Mutational analysis of a nanobody designed against a perciform cofilin

The target is the cofilin 1 (non-muscle)-like protein of Perciformes, or possibly one domain of it.

Target sequence: MFLTIFNKMKVVKSDTAEQDRIRLVIFHIDGDIKVKKLFLQKDLEGKGDIFKYLQSLLVSTECSYILYDCHFETKESSRKEELVYMMWAPETAQIKSRMNYASSNSAMELTLISSTGVKHKLQINDMTDIDRLEFTKRLGDVIKLEGYSV

Starting nanobody, numbered sequentially along the chain, as is the target: QVQLQESGGGLVQAGDSLRLSCAASGRTSSDMTMGWFRQAPGKEREFVAASGYRTSYADSVKGRFTISRNNAKNTVYLQMNSLKPEDTAVYYCVATNIEGSSLDEVLDLADYWGQGTQVTVSS

Predicted starting complex, target first:
């Protein structure tokens, strides 16, 4: 399932209408790694700042994996689109869950490393790890994230 | 796990109606998105209808097909009116706990699929 979604986000973009592009996917472990939430561009219309919306989806007691088609601007380029993979493993989640997600993450990163589509891999353990300023530092010289000034 | 069992398929003539049923059992929830895909011989699966936070239909069936749901029985129904030979396919019940607004997309990624029921519409 994860590789299927990754390939849809990487490959289908060339043929897919902008509104139908997958922008954000939340995965969880339920036996296997499964999709929990799926957002197309059109699903995010009206949500305002997509990055802020992503932050609101992080549950302090639950681990997850995130694939995020991150759109941003730099001084050099008015349009950057980069895939970001994140493991959300908050310190307030159960220890067994954090260990299970961490051990499964190594296998997922190897799969993503074998692909040229994922630009960034992050582990986040609390909201300070995904603060807007900290997140944009990992992308480079960002002036706007999801259309909003940094 | 969720198990899905379709029923109600068969052979009918063009212009007839048919009602499909799909009963869900196991770890079900009234919040699950349920719906129908179909696959004609030699073609890719296509979305037909969904019942979730709202109902959604493929353009090819709008006005002819109606999806409905009995949450107490964890059962979804597809009422198919004014059937055409082009509606001939195996109809699959699908269900997912994936949250999302685009019901056709979340059902396309569904973890739970029925075995399918054949609908044949003769001219």
């Amino acid at each position: 399932m994860f590789l299927t979604i990754f390939n849809k986000m990487k490959v289908v973009k060339s043929d897919t209408a902008e509104q139908d592009r997958i922008r954000l996917v939340i995965f969880h472990i339920d036996g296997d790694i499964k999709v929990k939430k799926l957002f197309l561009q059109k699903d995010l219309e009206g949500k305002g700042d997509i990055f802020k919306y992503l932050q609101s989806l992080l549950v302090s007691t639950e681990c997850s994996y995130i694939l995020y088609d991150c759109h941003f601007e730099t001084k050099e380029s008015s349009r950057k689109e980069e895939l970001v993979y994140m493991m959300w493993a908050p310190e307030t989640a159960q220890i067994k869950s954090r260990m299970n997600y961490a051990s499964s993450n190594s296998a997922m990163e190897l799969t993503l490393i074998s692909s040229t589509g994922v630009k960034h891999k992050l582990q986040i353990n609390d909201m300070t790890d995904i603060d807007r300023l900290e997140f944009t530092k990992r992308l480079g010289d960002v002036i706007k994230l999801e259309g909003y000034s940094v | 796990q969720v198990q899905l069992q379709e029923s109600g398929g068969g052979l009918v003539q063009a212009g007839d109606s048919l009602r499909l049923s799909c009963a869900a059992s196991g770890r079900t929830s009234s919040d699950m998105t349920m719906g129908w895909f179909r696959q004609a011989p030699g073609k890719e699966r296509e979305f037909v209808a969904a019942s979730g936070y709202r109902t959604s239909y493929a353009d090819s069936v709008k006005g002819r097909f109606t999806i409905s749901r009995n949450n107490a029985k964890n059962t979804v129904y597809l009422q198919m009116n004014s059937l055409k030979p082009e509606d001939t396919a195996v109809y699959y019940c699908v269900a997912t706990n994936i949250e999302g607004s685009s019901l056709d997309e979340v059902l396309d990624l569904a973890d739970y699929w029925g075995q399918g029921t054949q609908v044949t519409v003769s001219s």

All structures and outcomes are computed rather than measured, so every effect on binding is a prediction.

The first trial combines G52V in CDR2 with D104A in CDR3, and predicted affinity falls sharply relative to the starting design, which is the initial template. Neither residue makes a lasting contact with the target in the template, yet the mutant cannot be placed on the target with confidence. The contacts do not explain this result. A branched valine in place of glycine, or the removal of a carboxylate, could disturb the nanobody's own loops, but the effects of the two mutations cannot be separated.

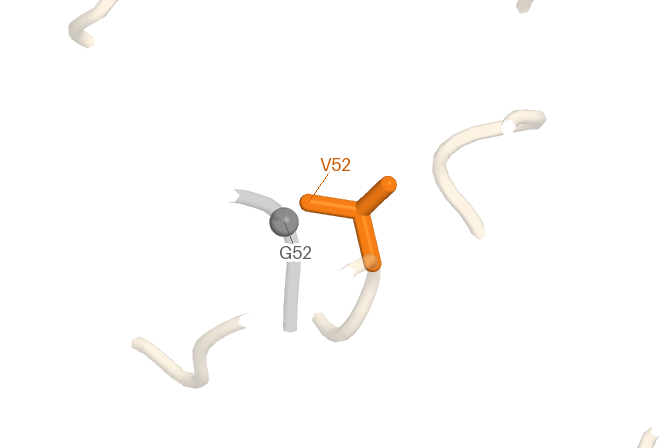
The site of G52V, with no target residue near enough to be drawn; throughout the close-ups, the old side chain is gray, the new one orange and target residues blue. Each close-up shows one of several predicted models, with close polar atoms joined by dashes; only those that persist from model to model count as bonds in the text.

The second trial, E99D in CDR3, is predicted to diminish binding greatly. In the template, E99 lies along a target strand, forming backbone-to-backbone hydrogen bonds with K36 and L38, while its side chain rests against K37 and forms a salt bridge with it. With aspartate, no reliable complex is obtained. Since the charge is preserved, the loss probably reflects geometry: aspartate is one methylene shorter, offers less surface to the lysine and is generally less suited to an extended backbone.

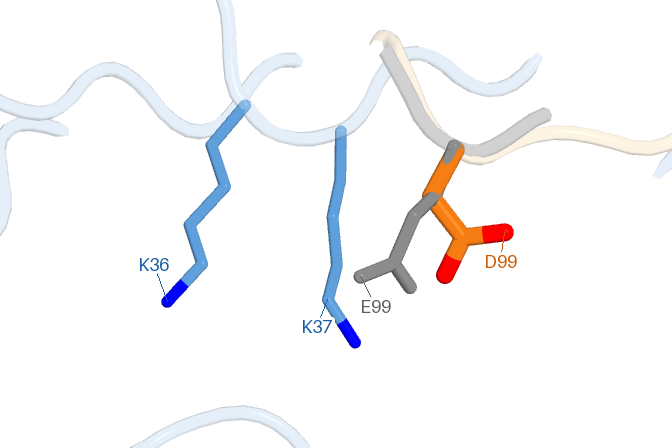
Mutation E99D with target residues K36 and K37.

In the third trial, I98F gives a much poorer predicted binder. Nanobody I98, also in CDR3, makes a hydrophobic contact with V35 of the target, immediately before the backbone pairing at E99. Phenylalanine keeps the nonpolar character but replaces a compact, β-branched side chain with a broad ring, and the position of the nanobody becomes uncertain. This suggests that hydrophobicity alone is insufficient here.

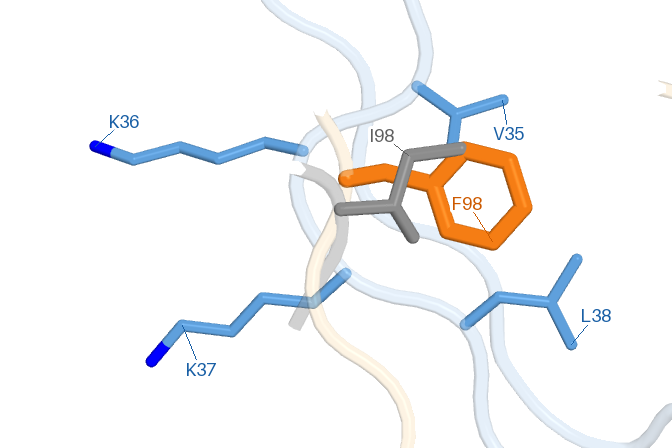
Mutation I98F with target residues V35, K36, K37 and L38.

The fourth trial pairs I98Q with G100M, and the modelled interface deteriorates severely. Glutamine puts a polar amide where isoleucine meets the target's V35, and methionine adds a long side chain where glycine only grazes the target's L38. No dependable binding mode remains. The mutations flank E99, so either could upset its backbone pairing, and neither can be singled out.

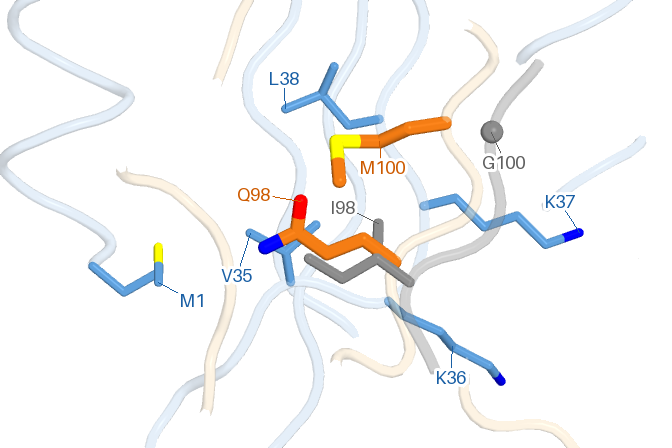
Mutations I98Q and G100M with target residues M1, V35, K36, K37 and L38.

With D111K, the fifth trial, predicted affinity drops steeply. D111 lies late in CDR3 and rests against K34 of the target, although without a defined salt bridge. The lysine variant has no well-defined placement. The target strand carries K34, K36 and K37, so replacing a negative charge with a positive one plausibly introduces repulsion.

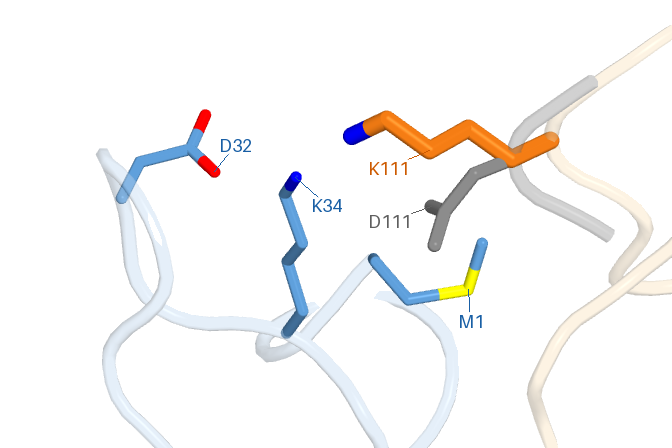
Mutation D111K with target residues M1, D32 and K34.

The sixth trial, L109Y in CDR3, leaves predicted binding essentially unchanged. L109 sits against a nonpolar patch of the target formed by M1, the helical residue I5 and the strand residue L38. Tyrosine retains these contacts and also reaches the target's I22. Elsewhere, however, nanobody V106 loses touch with L38, and the salt bridge from nanobody D108 to target K8 disappears. The patch appears to accommodate a ring, with the gain perhaps offset by these losses, and the template keeps its leucine.

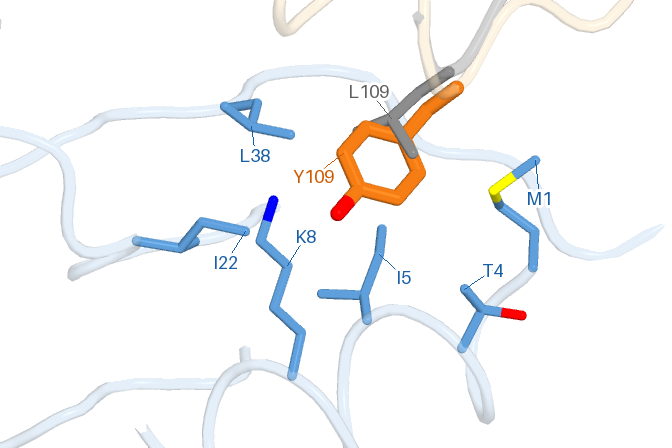
Mutation L109Y with target residues M1, T4, I5, K8, I22 and L38.

The seventh trial introduces I98L, which is predicted to diminish binding substantially. Leucine has the same composition as the isoleucine that contacts the target's V35, but it branches one carbon further from the backbone. Even this small change leaves the complex unresolved. Side-chain shape therefore seems to matter, either for the fit against V35 or because β-branching favors the extended backbone needed for pairing with a strand.

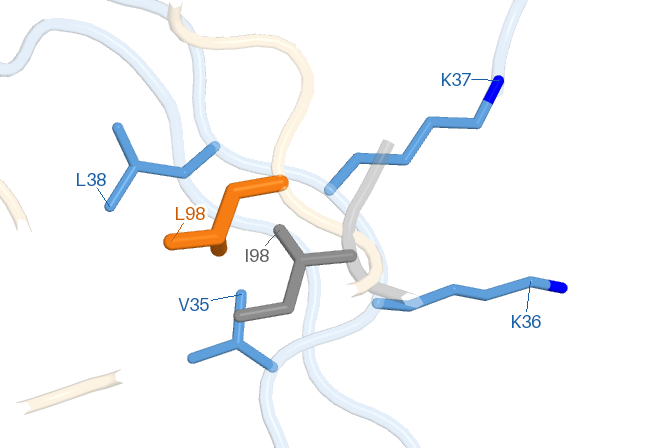
Mutation I98L with target residues V35, K36, K37 and L38.

In the eighth trial, I98Y yields a far poorer predicted binder. A large ring bearing a hydroxyl replaces the aliphatic partner of the target's V35, and no trustworthy arrangement of the two proteins emerges. Tyrosine, phenylalanine and leucine differ in size and polarity but all lack a β-branch, consistent with a preference for the shape of isoleucine.

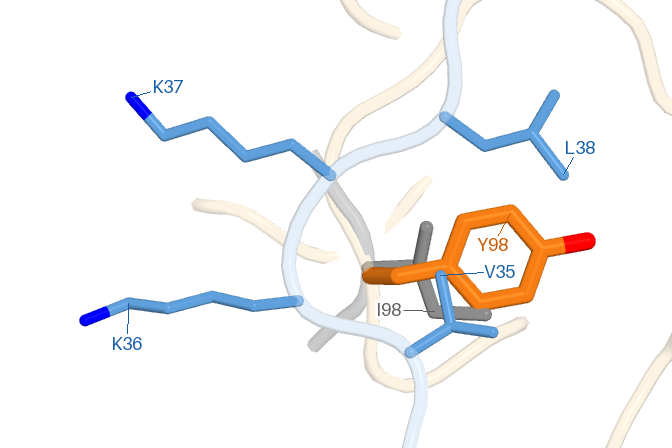
Mutation I98Y with target residues V35, K36, K37 and L38.

The ninth trial combines G100L and E105S, both in CDR3, and the modelled interface deteriorates markedly. In the template, G100 brushes the target's L38 and E105 lies against its L40; the double mutant has no convincing binding mode. Leucine may crowd the loop or restrict a backbone conformation available to glycine, while serine offers little nonpolar surface to L40. The pair does not reveal which change is responsible.

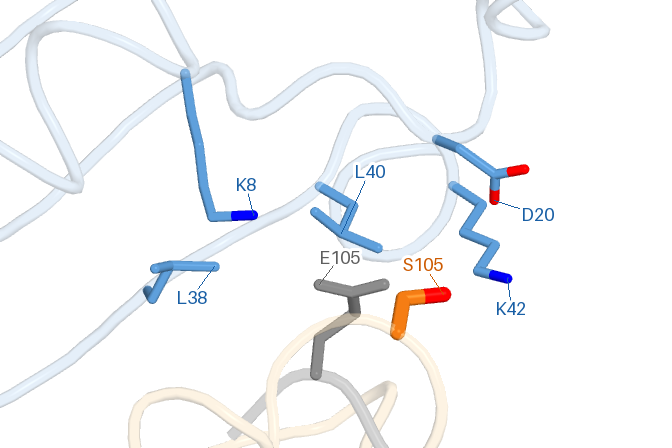
Mutation E105S with target residues K8, D20, L38, L40 and K42.

The tenth trial is E99Y, for which predicted affinity falls a long way. Tyrosine could in principle make the same backbone hydrogen bonds to the target's K36 and L38, but it cannot form the salt bridge with K37, and the nanobody is no longer reliably positioned. Taken with E99D, this suggests that the site suits glutamate's combination of reach, flexibility and charge.

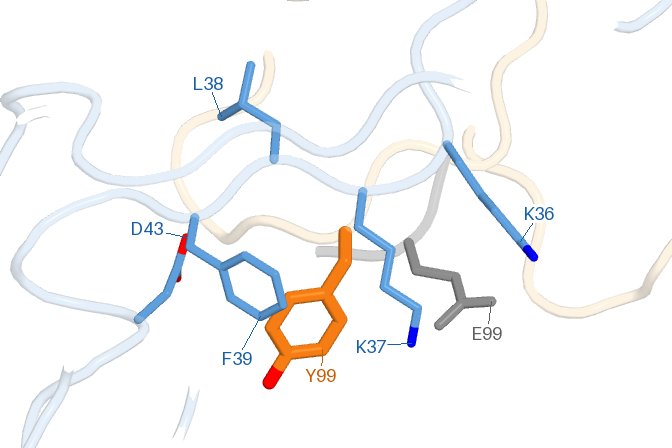
Mutation E99Y with target residues K36, K37, L38, F39 and D43.

The eleventh trial combines N97G and S101P in CDR3 and is predicted to boost binding greatly. Position 97 makes only a marginal contact with the target's K36, whether it is asparagine or glycine. S101 rests against the target's helical residue D43, and proline keeps that contact while adding one with F39. The pyrrolidine ring is a suitable nonpolar partner for phenylalanine and may also stiffen the loop, whereas glycine could relieve strain, so the gain belongs to the pair. It comes despite nanobody V106 and L109 losing contact with L38, and D108 losing its salt bridge with K8. Both mutations are carried forward in the new template.

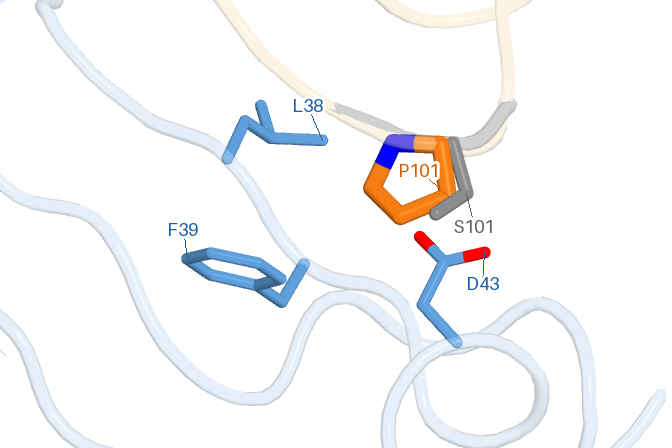
Mutation S101P with target residues L38, F39 and D43.

The twelfth trial applies I98F to this template, and the modelled interface deteriorates considerably. Here the contacts can be examined: the ring keeps isoleucine's contact with the target's V35 and extends to K36 and L38. At the same time, nanobody E99 no longer lies against K37, and L109 parts from the target's I5. Nanobody E105 gains a salt bridge with K42 but also comes close to the like-charged D20 of the target. The ring apparently shifts the loop, and its added contacts do not compensate for the disturbance.

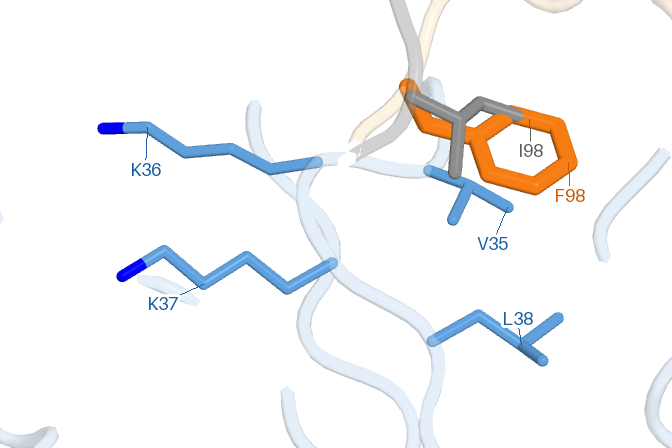
Mutation I98F, made in the N97G and S101P template, with target residues V35, K36, K37 and L38.

In the thirteenth trial, S56Y in CDR2 together with D108T in CDR3 produces a much poorer predicted binder. S56 has no persistent contact with the target, and D108 now only skims the target's K8. The mutant cannot be positioned with any certainty, which such slight contacts do not explain. Loss of a negative charge near K8 and added bulk in CDR2 are both possible causes.

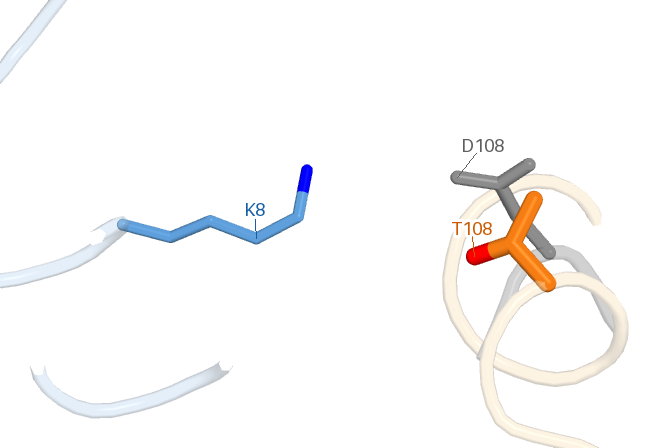
Mutation D108T with target residue K8.

With E105A, the fourteenth trial, predicted affinity rises. Alanine preserves the contact that glutamate makes with the target's L40, and nanobody V106 and L109 both regain contact with L38. A methyl group suits a leucine neighbor and avoids holding a carboxylate beside a nonpolar surface; its small size may also let this part of CDR3 settle closer to the strand. E105A joins N97G and S101P in the template.

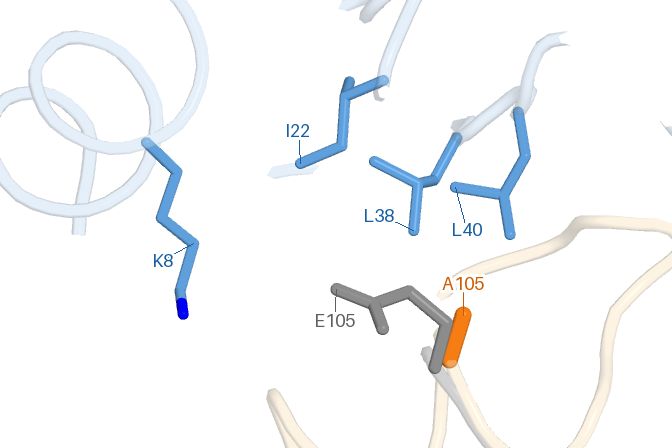
Mutation E105A with target residues K8, I22, L38 and L40.

The fifteenth trial, G100E, is predicted to diminish binding drastically. Glycine makes only a glancing contact with the target's L38, yet its replacement leaves no credible complex. Methionine and leucine at this position also accompany large predicted losses, although only glutamate is tested alone. Because both charged and nonpolar replacements fare badly, a need for space or for glycine's backbone freedom is a likelier explanation than charge.

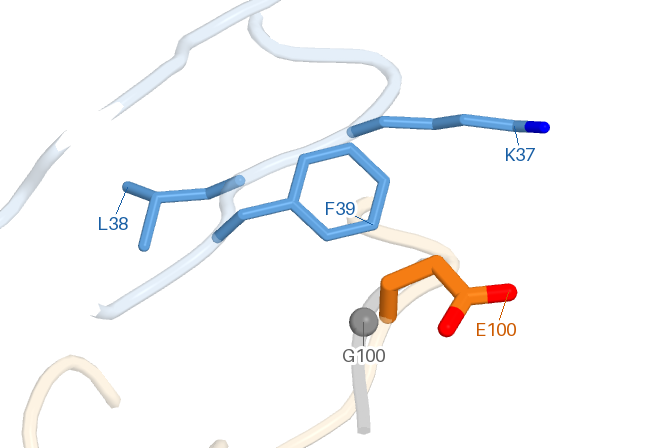
Mutation G100E with target residues K37, L38 and F39.

The best design overall is that of the fourteenth trial, carrying N97G, S101P and E105A. It is a far better predicted binder than the starting nanobody, and its interface is modelled with confidence.

Final sequence: QVQLQESGGGLVQAGDSLRLSCAASGRTSSDMTMGWFRQAPGKEREFVAASGYRTSYADSVKGRFTISRNNAKNTVYLQMNSLKPEDTAVYYCVATGIEGPSLDAVLDLADYWGQGTQVTVSS

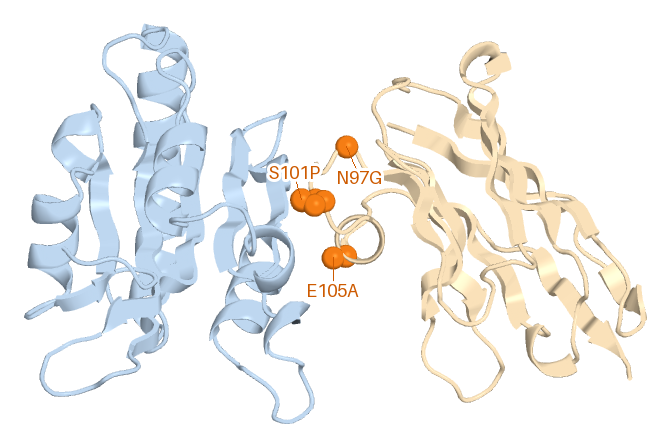
The whole final complex, with the target in pale blue, the nanobody in pale orange and side chains that differ from the starting design as orange spheres.

The predictions favor a binder whose CDR3 runs along the target strand from V35 to L40, with E99 pairing through its backbone with K36 and L38. They favor β-branched isoleucine at 98 against V35, glutamate at 99 alongside K37, and glycine at 100. Proline at 101, introduced together with glycine at 97, meets F39 and D43, while S102 lies against L40 and hydrogen-bonds to D43. Nonpolar side chains suit the remaining surface: a small alanine at 105 on L40, valine at 106 on L38, and leucine at 109 on I5 and L38, where tyrosine is tolerated in the starting design without benefit. Outside CDR3, R27 of CDR1 forms a salt bridge with the target's loop residue D30, although no trial tests its contribution.

The predictions disfavor leucine or aromatic rings at 98, aspartate or tyrosine at 99, a long side chain at 100, and lysine at 111 near the target's K34. They also argue for caution with residues that make little or no contact, since changing these can be enough to lose the modelled complex.